Side-chain replacements in a minibinder against a Weissella DinB-like protein

The target is a DinB-like domain-containing protein from Weissella, and the sequence used may be a single domain of it. The site spans several helices, a stretch of strands and the adjoining loops.

Target sequence: MRKQHPFNFEKWYQFLVNAEGVQIPWVEGEHMTTHPVYDDQMVSLVRSFEWSDYYDQNYDRTLHQKGLDQLREEEVDMIARTSHDFRELRAVTSVIIHEERHLEGMWAAMLEKGILLRLLQRLESQTPTDFLGPNY

Starting binder, 67 residues in three helices: VTYKEVEKAFERILEDFKEYGLLVFAYKYVLKRLLELVSKVGDKEIAKKAEKLYKKMQKEIEELASQ

Predicted complex (target, then binder):
């Protein structure tokens, strides 16, 4: 039995467009820490993506296999603009989505710079026709 | 706010990078947000010292990422 967990890309584009160039609010925490405050739409986007078949649960292994063990902004932006590698796009998007748990601010960086928007647009455009089967 | 507290805050981010740093730019971005907080809540002397530390740690992250 094939499970199909689609991701509705179009649902999030207006939110992502509106987020580009807008600094996410940051608030002071305990012990000289600072924390981003995310819109509920960002949290919902993340949950939807992590549930979808687009999420690469083994993104760290995928990135390693492709020689992308550490990623700079220019590399991520280049991938977002030019990649034709669906597995690469899935892994890069997945690492951004998931790694907020290790460093609060990952999403803020990608929202403000418009890179998450470009990644999702590219990922959608490079999705193989048979990826989710006929009933998406 | 003391400079010692500021130094510890920056060091925590660098330590997280050393353990989990897949996305180099995010750690550099968060360091910038921390500098902005320090510049808001600290006095001018602390803010100047924090800026020097910030630049040093930006370079250190780049050096570690190049290995």
């Amino acid at each position: 039995m094939r499970k199909q967990h689609p991701f509705n890309f179009e649902k999030w584009y207006q939110f992502l467009v509106n987020a580009e160039g807008v600094q996410i609010p940051w608030v002071e925490g305990e012990h000289m820490t600072t924390h981003p405050v995310y819109d509920d739409q960002m949290v919902s986007l993340v949950r939807s993506f992590e549930w979808s078949d687009y999420y690469d649960q083994n993104y760290d292994r995928t990135l390693h296999q492709k020689g992308l063990d550490q990623l700079r902004e220019e590399e991520v932006d280049m991938i977002a603009r030019t990649s034709h590698d669906f597995r690469e796009l899935r892994a890069v998007t997945s690492v951004i989505i998931h790694e907020e748990r290790h460093l609060e601010g990952m999403w803020a960086a990608m929202l403000e710079k418009g890179i998450l928007l470009r990644l999702l647009q590219r990922l959608e455009s490079q999705t193989p026709t048979d990826f989710l089967g006929p009933n998406y | 706010v003391t400079y010692k507290e500021v130094e510890k805050a920056f060091e925590r981010i660098l330590e997280d990078f050393k353990e989990y740093g897949l996305l180099v730019f995010a750690y550099k971005y968060v360091l910038k947000r921390l500098l902005e907080l320090v510049s808001k809540v600290g006095d001018k002397e602390i803010a100047k010292k924090a800026e020097k530390l910030y630049k040093k740690m930006q370079k250190e992250i780049e050096e570690l990422a190049s290995q």

All structures and outcomes here are computed from models of the interface, not measured.

The first candidate carries S66K in helix 3, where the serine hydrogen-bonds to target Arg72. It is predicted to bind about as strongly as the starting design, which remains the running best. The lysine only grazes Arg72, suggesting that the hydrogen bond contributes little.

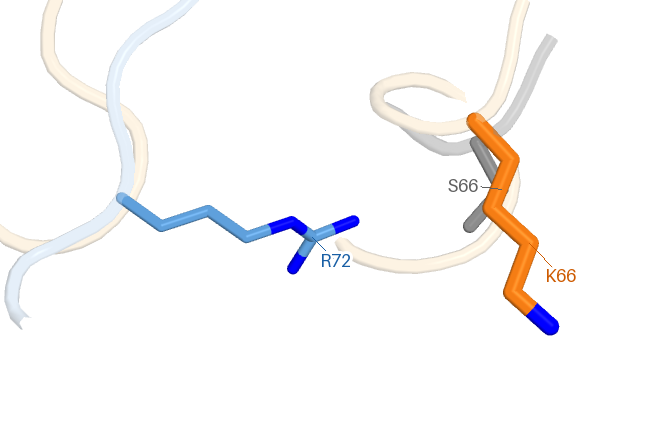
S66K beside target Arg72, with the old side chain in gray, the new one in orange and the target in blue. Here and below, any dashes link polar atoms that lie close in one sampled model; the discussion ignores those that don't recur across predictions.

R12D replaces a helix 1 arginine that hydrogen-bonds to the backbone of target His31. In the model it appears neutral, and it is not kept. The aspartate makes no stable contact, so this bond also seems dispensable.

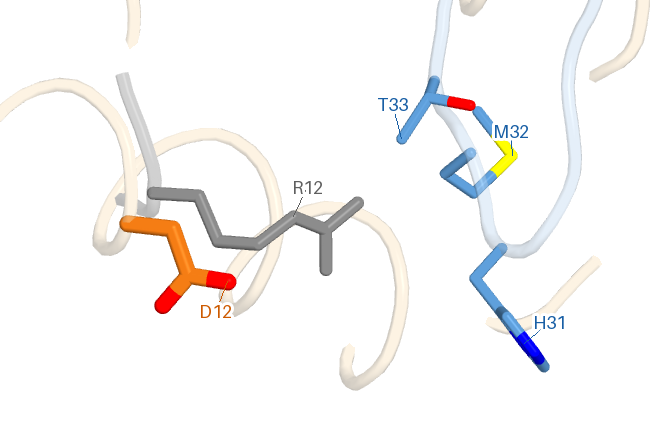
R12D with target His31, Met32 and Thr33.

E5L/V41A alters a helix 1 glutamate that brushes target Met32 and a helix 2 valine that rests against it. Predicted affinity turns out lower. Binder Leu5 only skims target His31 and Met32, while Ala41 loses steady contact. Reduced cover of Met32 may be responsible, but the replacements are not tested separately.

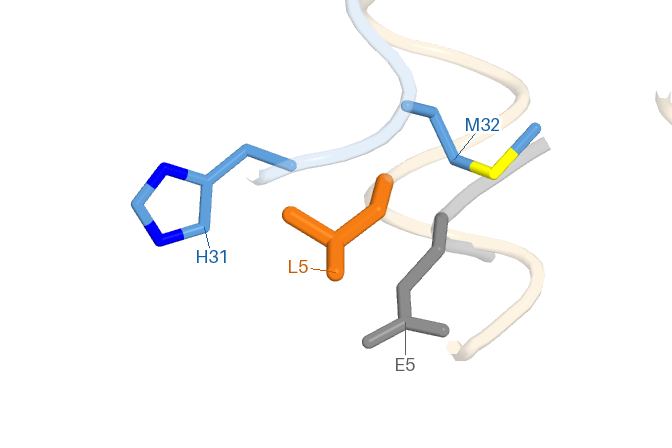
E5L with target His31 and Met32.

A65L enlarges a helix 3 alanine at the fringe of target Gln70 and Arg72. The variant is expected to bind about as strongly as the running best and is set aside. The leucine lies against Arg72, but binder Ser66 loses its hydrogen bond there, possibly an even trade.

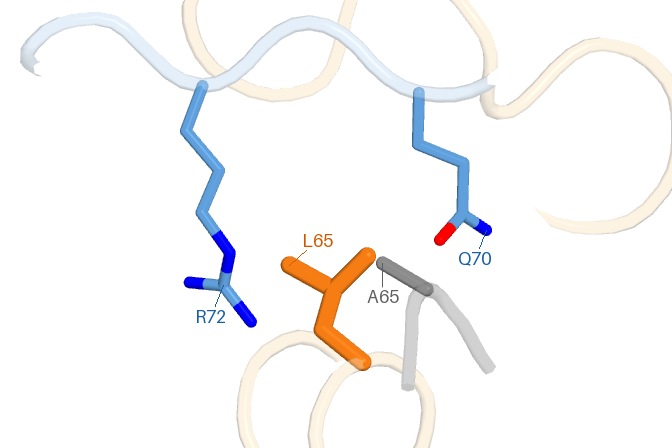
A65L with target Gln70 and Arg72.

The next candidate carries D16K, at a helix 1 aspartate in marginal contact with target His102. It is predicted to bind more strongly and becomes the running best. The lysine itself only grazes target His102 and Leu103, but binder Ile13, Phe25 and Tyr27 gain contacts with target Leu103, Ile115 and Glu99, respectively. The benefit may be indirect, or a positive charge may better suit a region containing target Glu99 and Glu104.

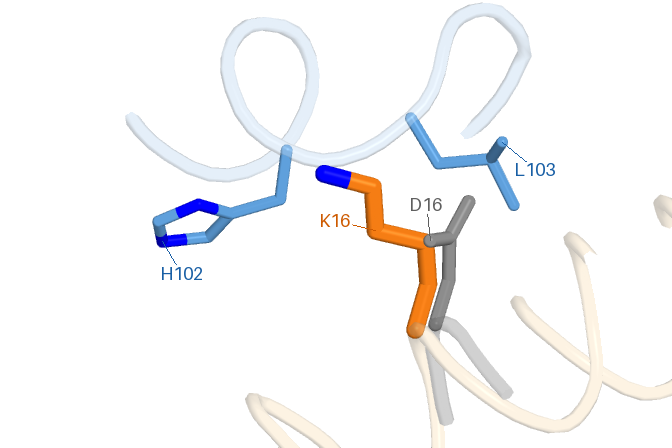
D16K with target His102 and Leu103.

L22R lies in the loop before helix 2, where the leucine contacts target Leu63, Asp69 and Val95 and forms a backbone hydrogen bond with Leu71. The replacement appears neutral in the prediction and is not retained. The arginine keeps the backbone bond and forms a salt bridge with target Asp60, which may merely offset the lost nonpolar contact with Leu63.

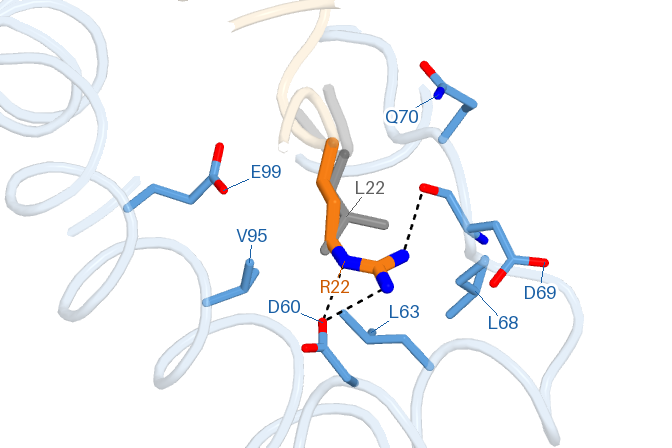
L22R among target residues including Asp60, Leu63, Asp69 and Val95.

Y29K replaces a helix 2 tyrosine that lies across target Ala108, Ala109 and Glu112 and hydrogen-bonds to the glutamate. Computed affinity turns out far lower. The lysine pairs with Glu112 and still touches Ala109, but leaves Ala108. A salt bridge apparently cannot substitute for a broad ring over these small side chains.

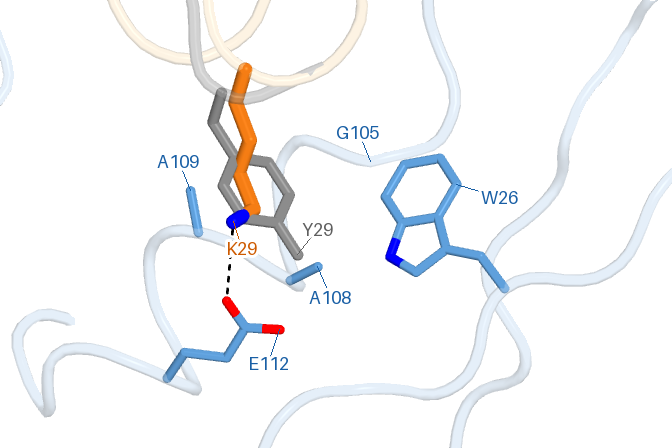
Y29K with target Trp26, Gly105, Ala108, Ala109 and Glu112.

V30K/R33A changes two helix 2 residues. The valine sits against target Trp26, Leu103 and Gly105, while the arginine contacts target Gln23 and Trp26, bonds to the Ile24 backbone and pairs with Glu112. The variant is predicted to bind far less strongly than the running best, and it cannot be placed reliably on the target. Burying a lysine and removing the arginine's interactions are both plausible causes.

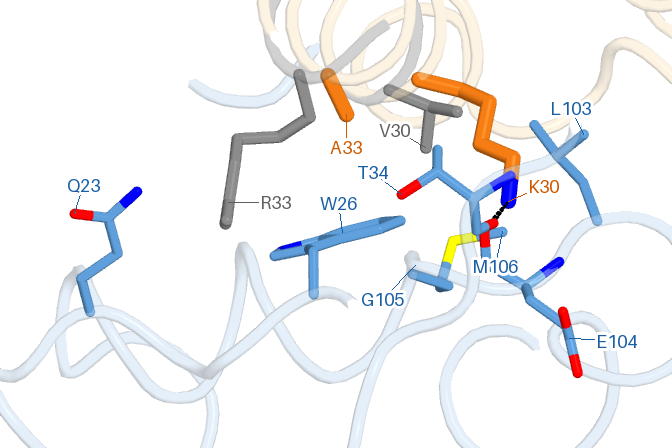
V30K/R33A with target residues including Gln23, Trp26, Leu103 and Gly105.

E5D shortens the helix 1 glutamate that lightly touches target His31 and Met32. This binder is predicted to bind more strongly and becomes the running best, with D16K retained. The aspartate fits against both residues and hydrogen-bonds to His31, probably because the shorter side chain positions its carboxylate better.

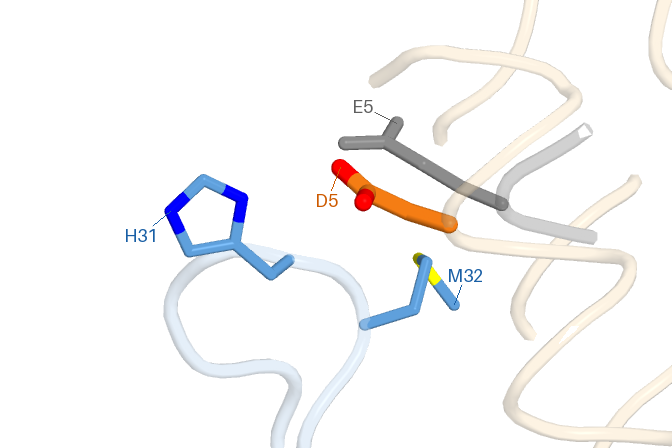
E5D with target His31 and Met32.

I13F/L37V alters a helix 1 isoleucine touching target Leu103 and a helix 2 leucine touching target Glu28, Met32 and Thr34. In the model, the pair appears to compromise binding severely. The phenylalanine still meets Leu103, but binder Val37 and Asp5 both lose their fit against Met32, although Val38 gains one. Either poorer packing on the strands or the bulk of the new ring could explain the loss.

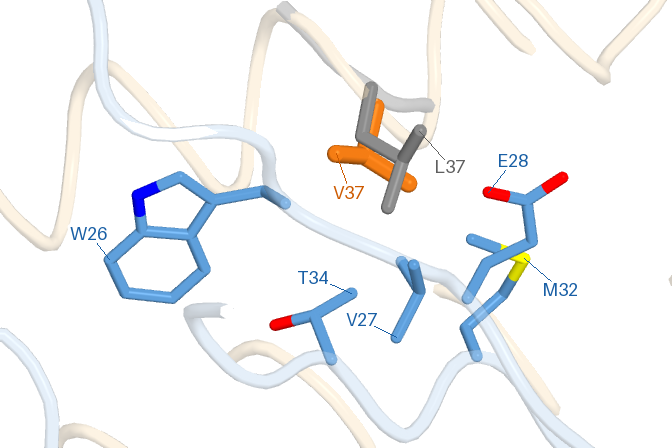
L37V with target Trp26, Val27, Glu28, Met32 and Thr34.

L22K/F25I replaces the loop leucine that contacts target Leu63, Asp69 and Val95, and a helix 2 phenylalanine that contacts target Arg72, Glu73, Val76, Met110, Lys113 and Ile115. Predicted affinity turns out higher, and both replacements join the running best. The lysine forms a salt bridge with target Asp60 while keeping Val95 and the backbone bond to Leu71. The isoleucine touches only Glu73 and Lys113, and the backbone of binder Gly21 gains a hydrogen bond to target Gln70. Neither replacement can be credited alone, especially as L22R reaches Asp60 without benefit.

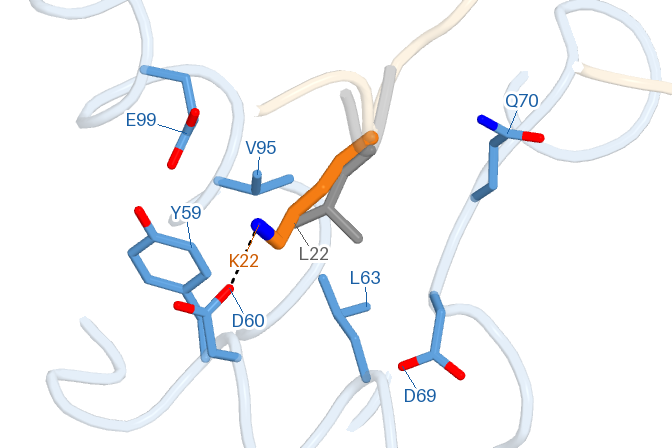
L22K among target residues including Asp60, Leu63, Asp69 and Val95.

Y29F removes the hydroxyl through which binder Tyr29 bonds to target Glu112. The variant is expected to bind about as strongly as the running best, which keeps its tyrosine. The phenylalanine still covers target Ala108, Ala109 and Glu112. Together with Y29K, this suggests that the ring matters more than the hydrogen bond.

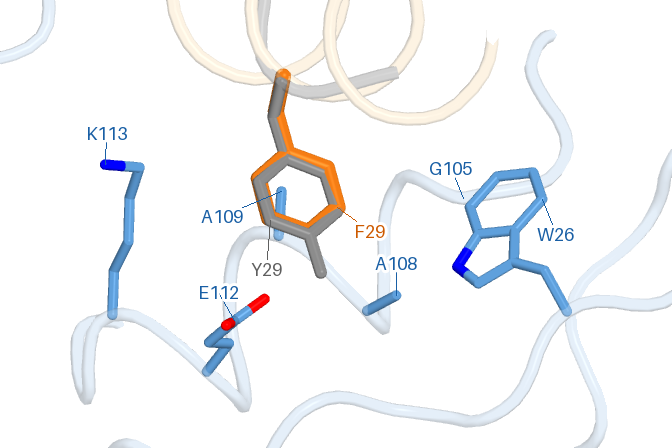
Y29F with target residues including Ala108, Ala109 and Glu112.

D5V replaces the aspartate that hydrogen-bonds to target His31 and rests against Met32. This binder is predicted to bind far more weakly than the running best. The valine touches both residues but cannot form the bond, and binder Leu23, Val24 and Val30 lose contacts elsewhere. A well-placed polar group thus seems to count for more than simple contact here.

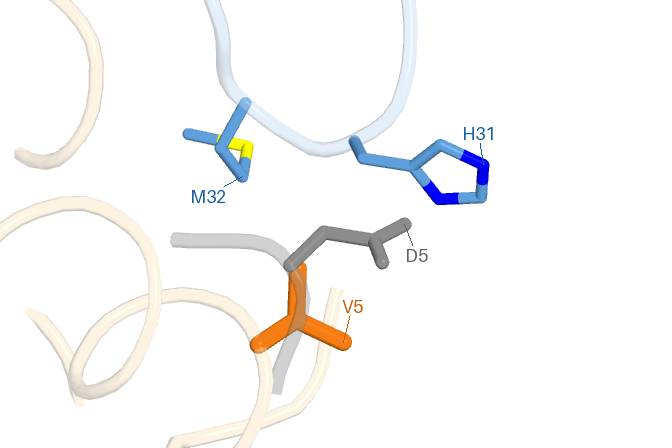
D5V with target His31 and Met32.

F17R/E36S changes a helix 1 phenylalanine that grazes target Gln70 and a helix 2 glutamate that hydrogen-bonds to target Gln23. The pair appears to weaken modelled binding greatly. The arginine bonds to Gln70, the serine has no stable partner, and binder Asp5 and Leu37 lose packing against target Met32. The phenylalanine may support the binder's own fold, though this candidate does not isolate it.

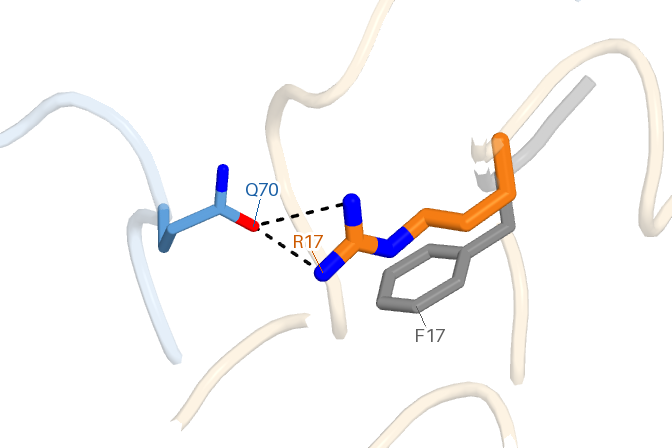
F17R with target Gln70.

E36A changes only the glutamate that bonds to target Gln23. Computed affinity is essentially unchanged, and the running best stands. The alanine makes no lasting contact, so the bond seems expendable, which points to F17R as the likelier cause of the preceding loss.

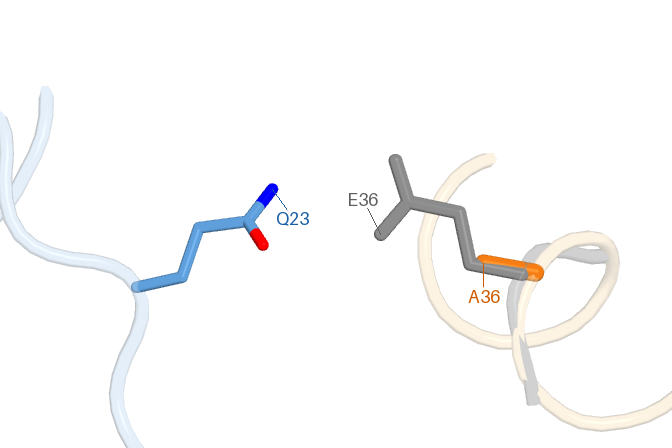
E36A with target Gln23.

Y27V shrinks a helix 2 tyrosine that leans on target Leu103. The variant is predicted to bind less strongly than the running best. The valine still reaches Leu103, but binder Lys16 and Lys22 lose their hydrogen bonds to the target backbone at His102 and Leu71. The larger ring may help seat the neighbouring parts of the binder.

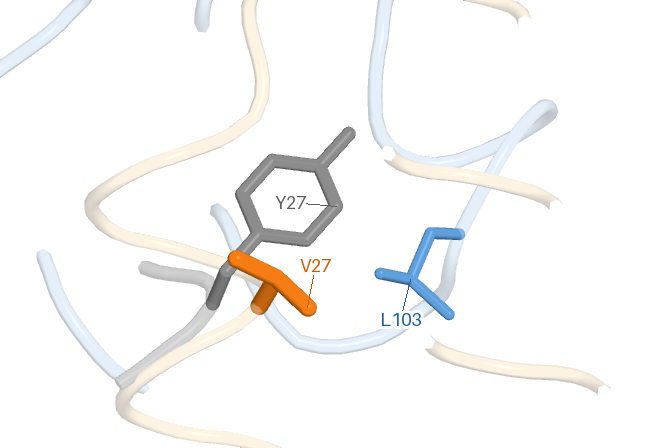
Y27V with target Leu103.

Y27R puts a charged side chain in place of the same tyrosine beside target Leu103. This binder is predicted to bind far more weakly than the running best. No dependable bound arrangement emerges, so contacts cannot explain the result, though a charge probably suits this nonpolar neighbour poorly.

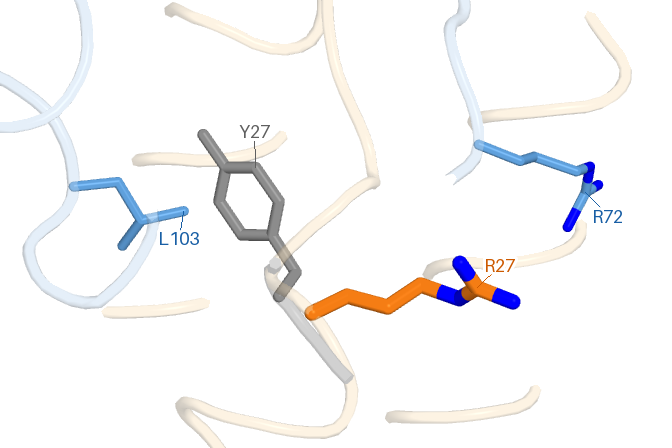
Y27R with target Arg72 and Leu103.

The best design overall carries E5D/D16K/L22K/F25I. It is predicted to bind far better than the starting design, and its interface is modelled with confidence.

Final sequence: VTYKDVEKAFERILEKFKEYGKLVIAYKYVLKRLLELVSKVGDKEIAKKAEKLYKKMQKEIEELASQ

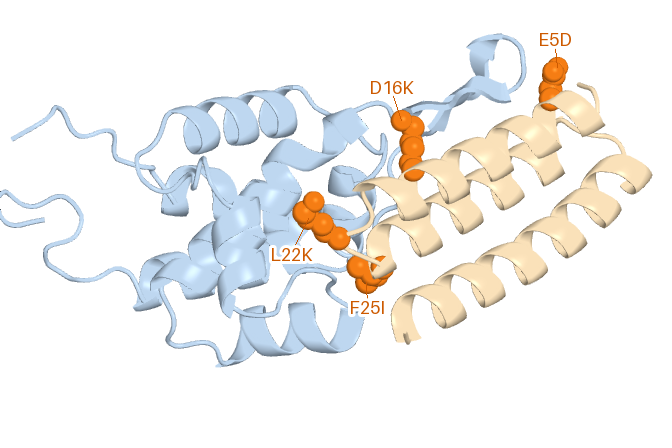
The final complex, with the target in pale blue, the binder in pale orange and the side chains that differ from the start as orange spheres.

The predictions favor a binder with a largely nonpolar centre: Leu23 against target Leu71, Val95, Ile96 and Met106, tyrosine at position 27 on target Leu103, an aromatic ring at position 29 over target Ala108 and Ala109, and backbone bonds from positions 22 and 24 to target Leu71. Around it, they favor aspartate at binder position 5 to bond with target His31, lysine at 16 near target His102, and lysine at 22 facing target Asp60 in combination with isoleucine at 25. Binder Ile13, Phe17, Val30, Arg33, Leu37 and Val41 seem worth keeping, although that evidence comes from paired replacements, while positions 12, 36, 65 and 66 tolerate the changes tried. The predictions disfavor a positive charge in place of the rings at 27 and 29, valine at 5 or 27, and, less certainly, smaller side chains over target Met32.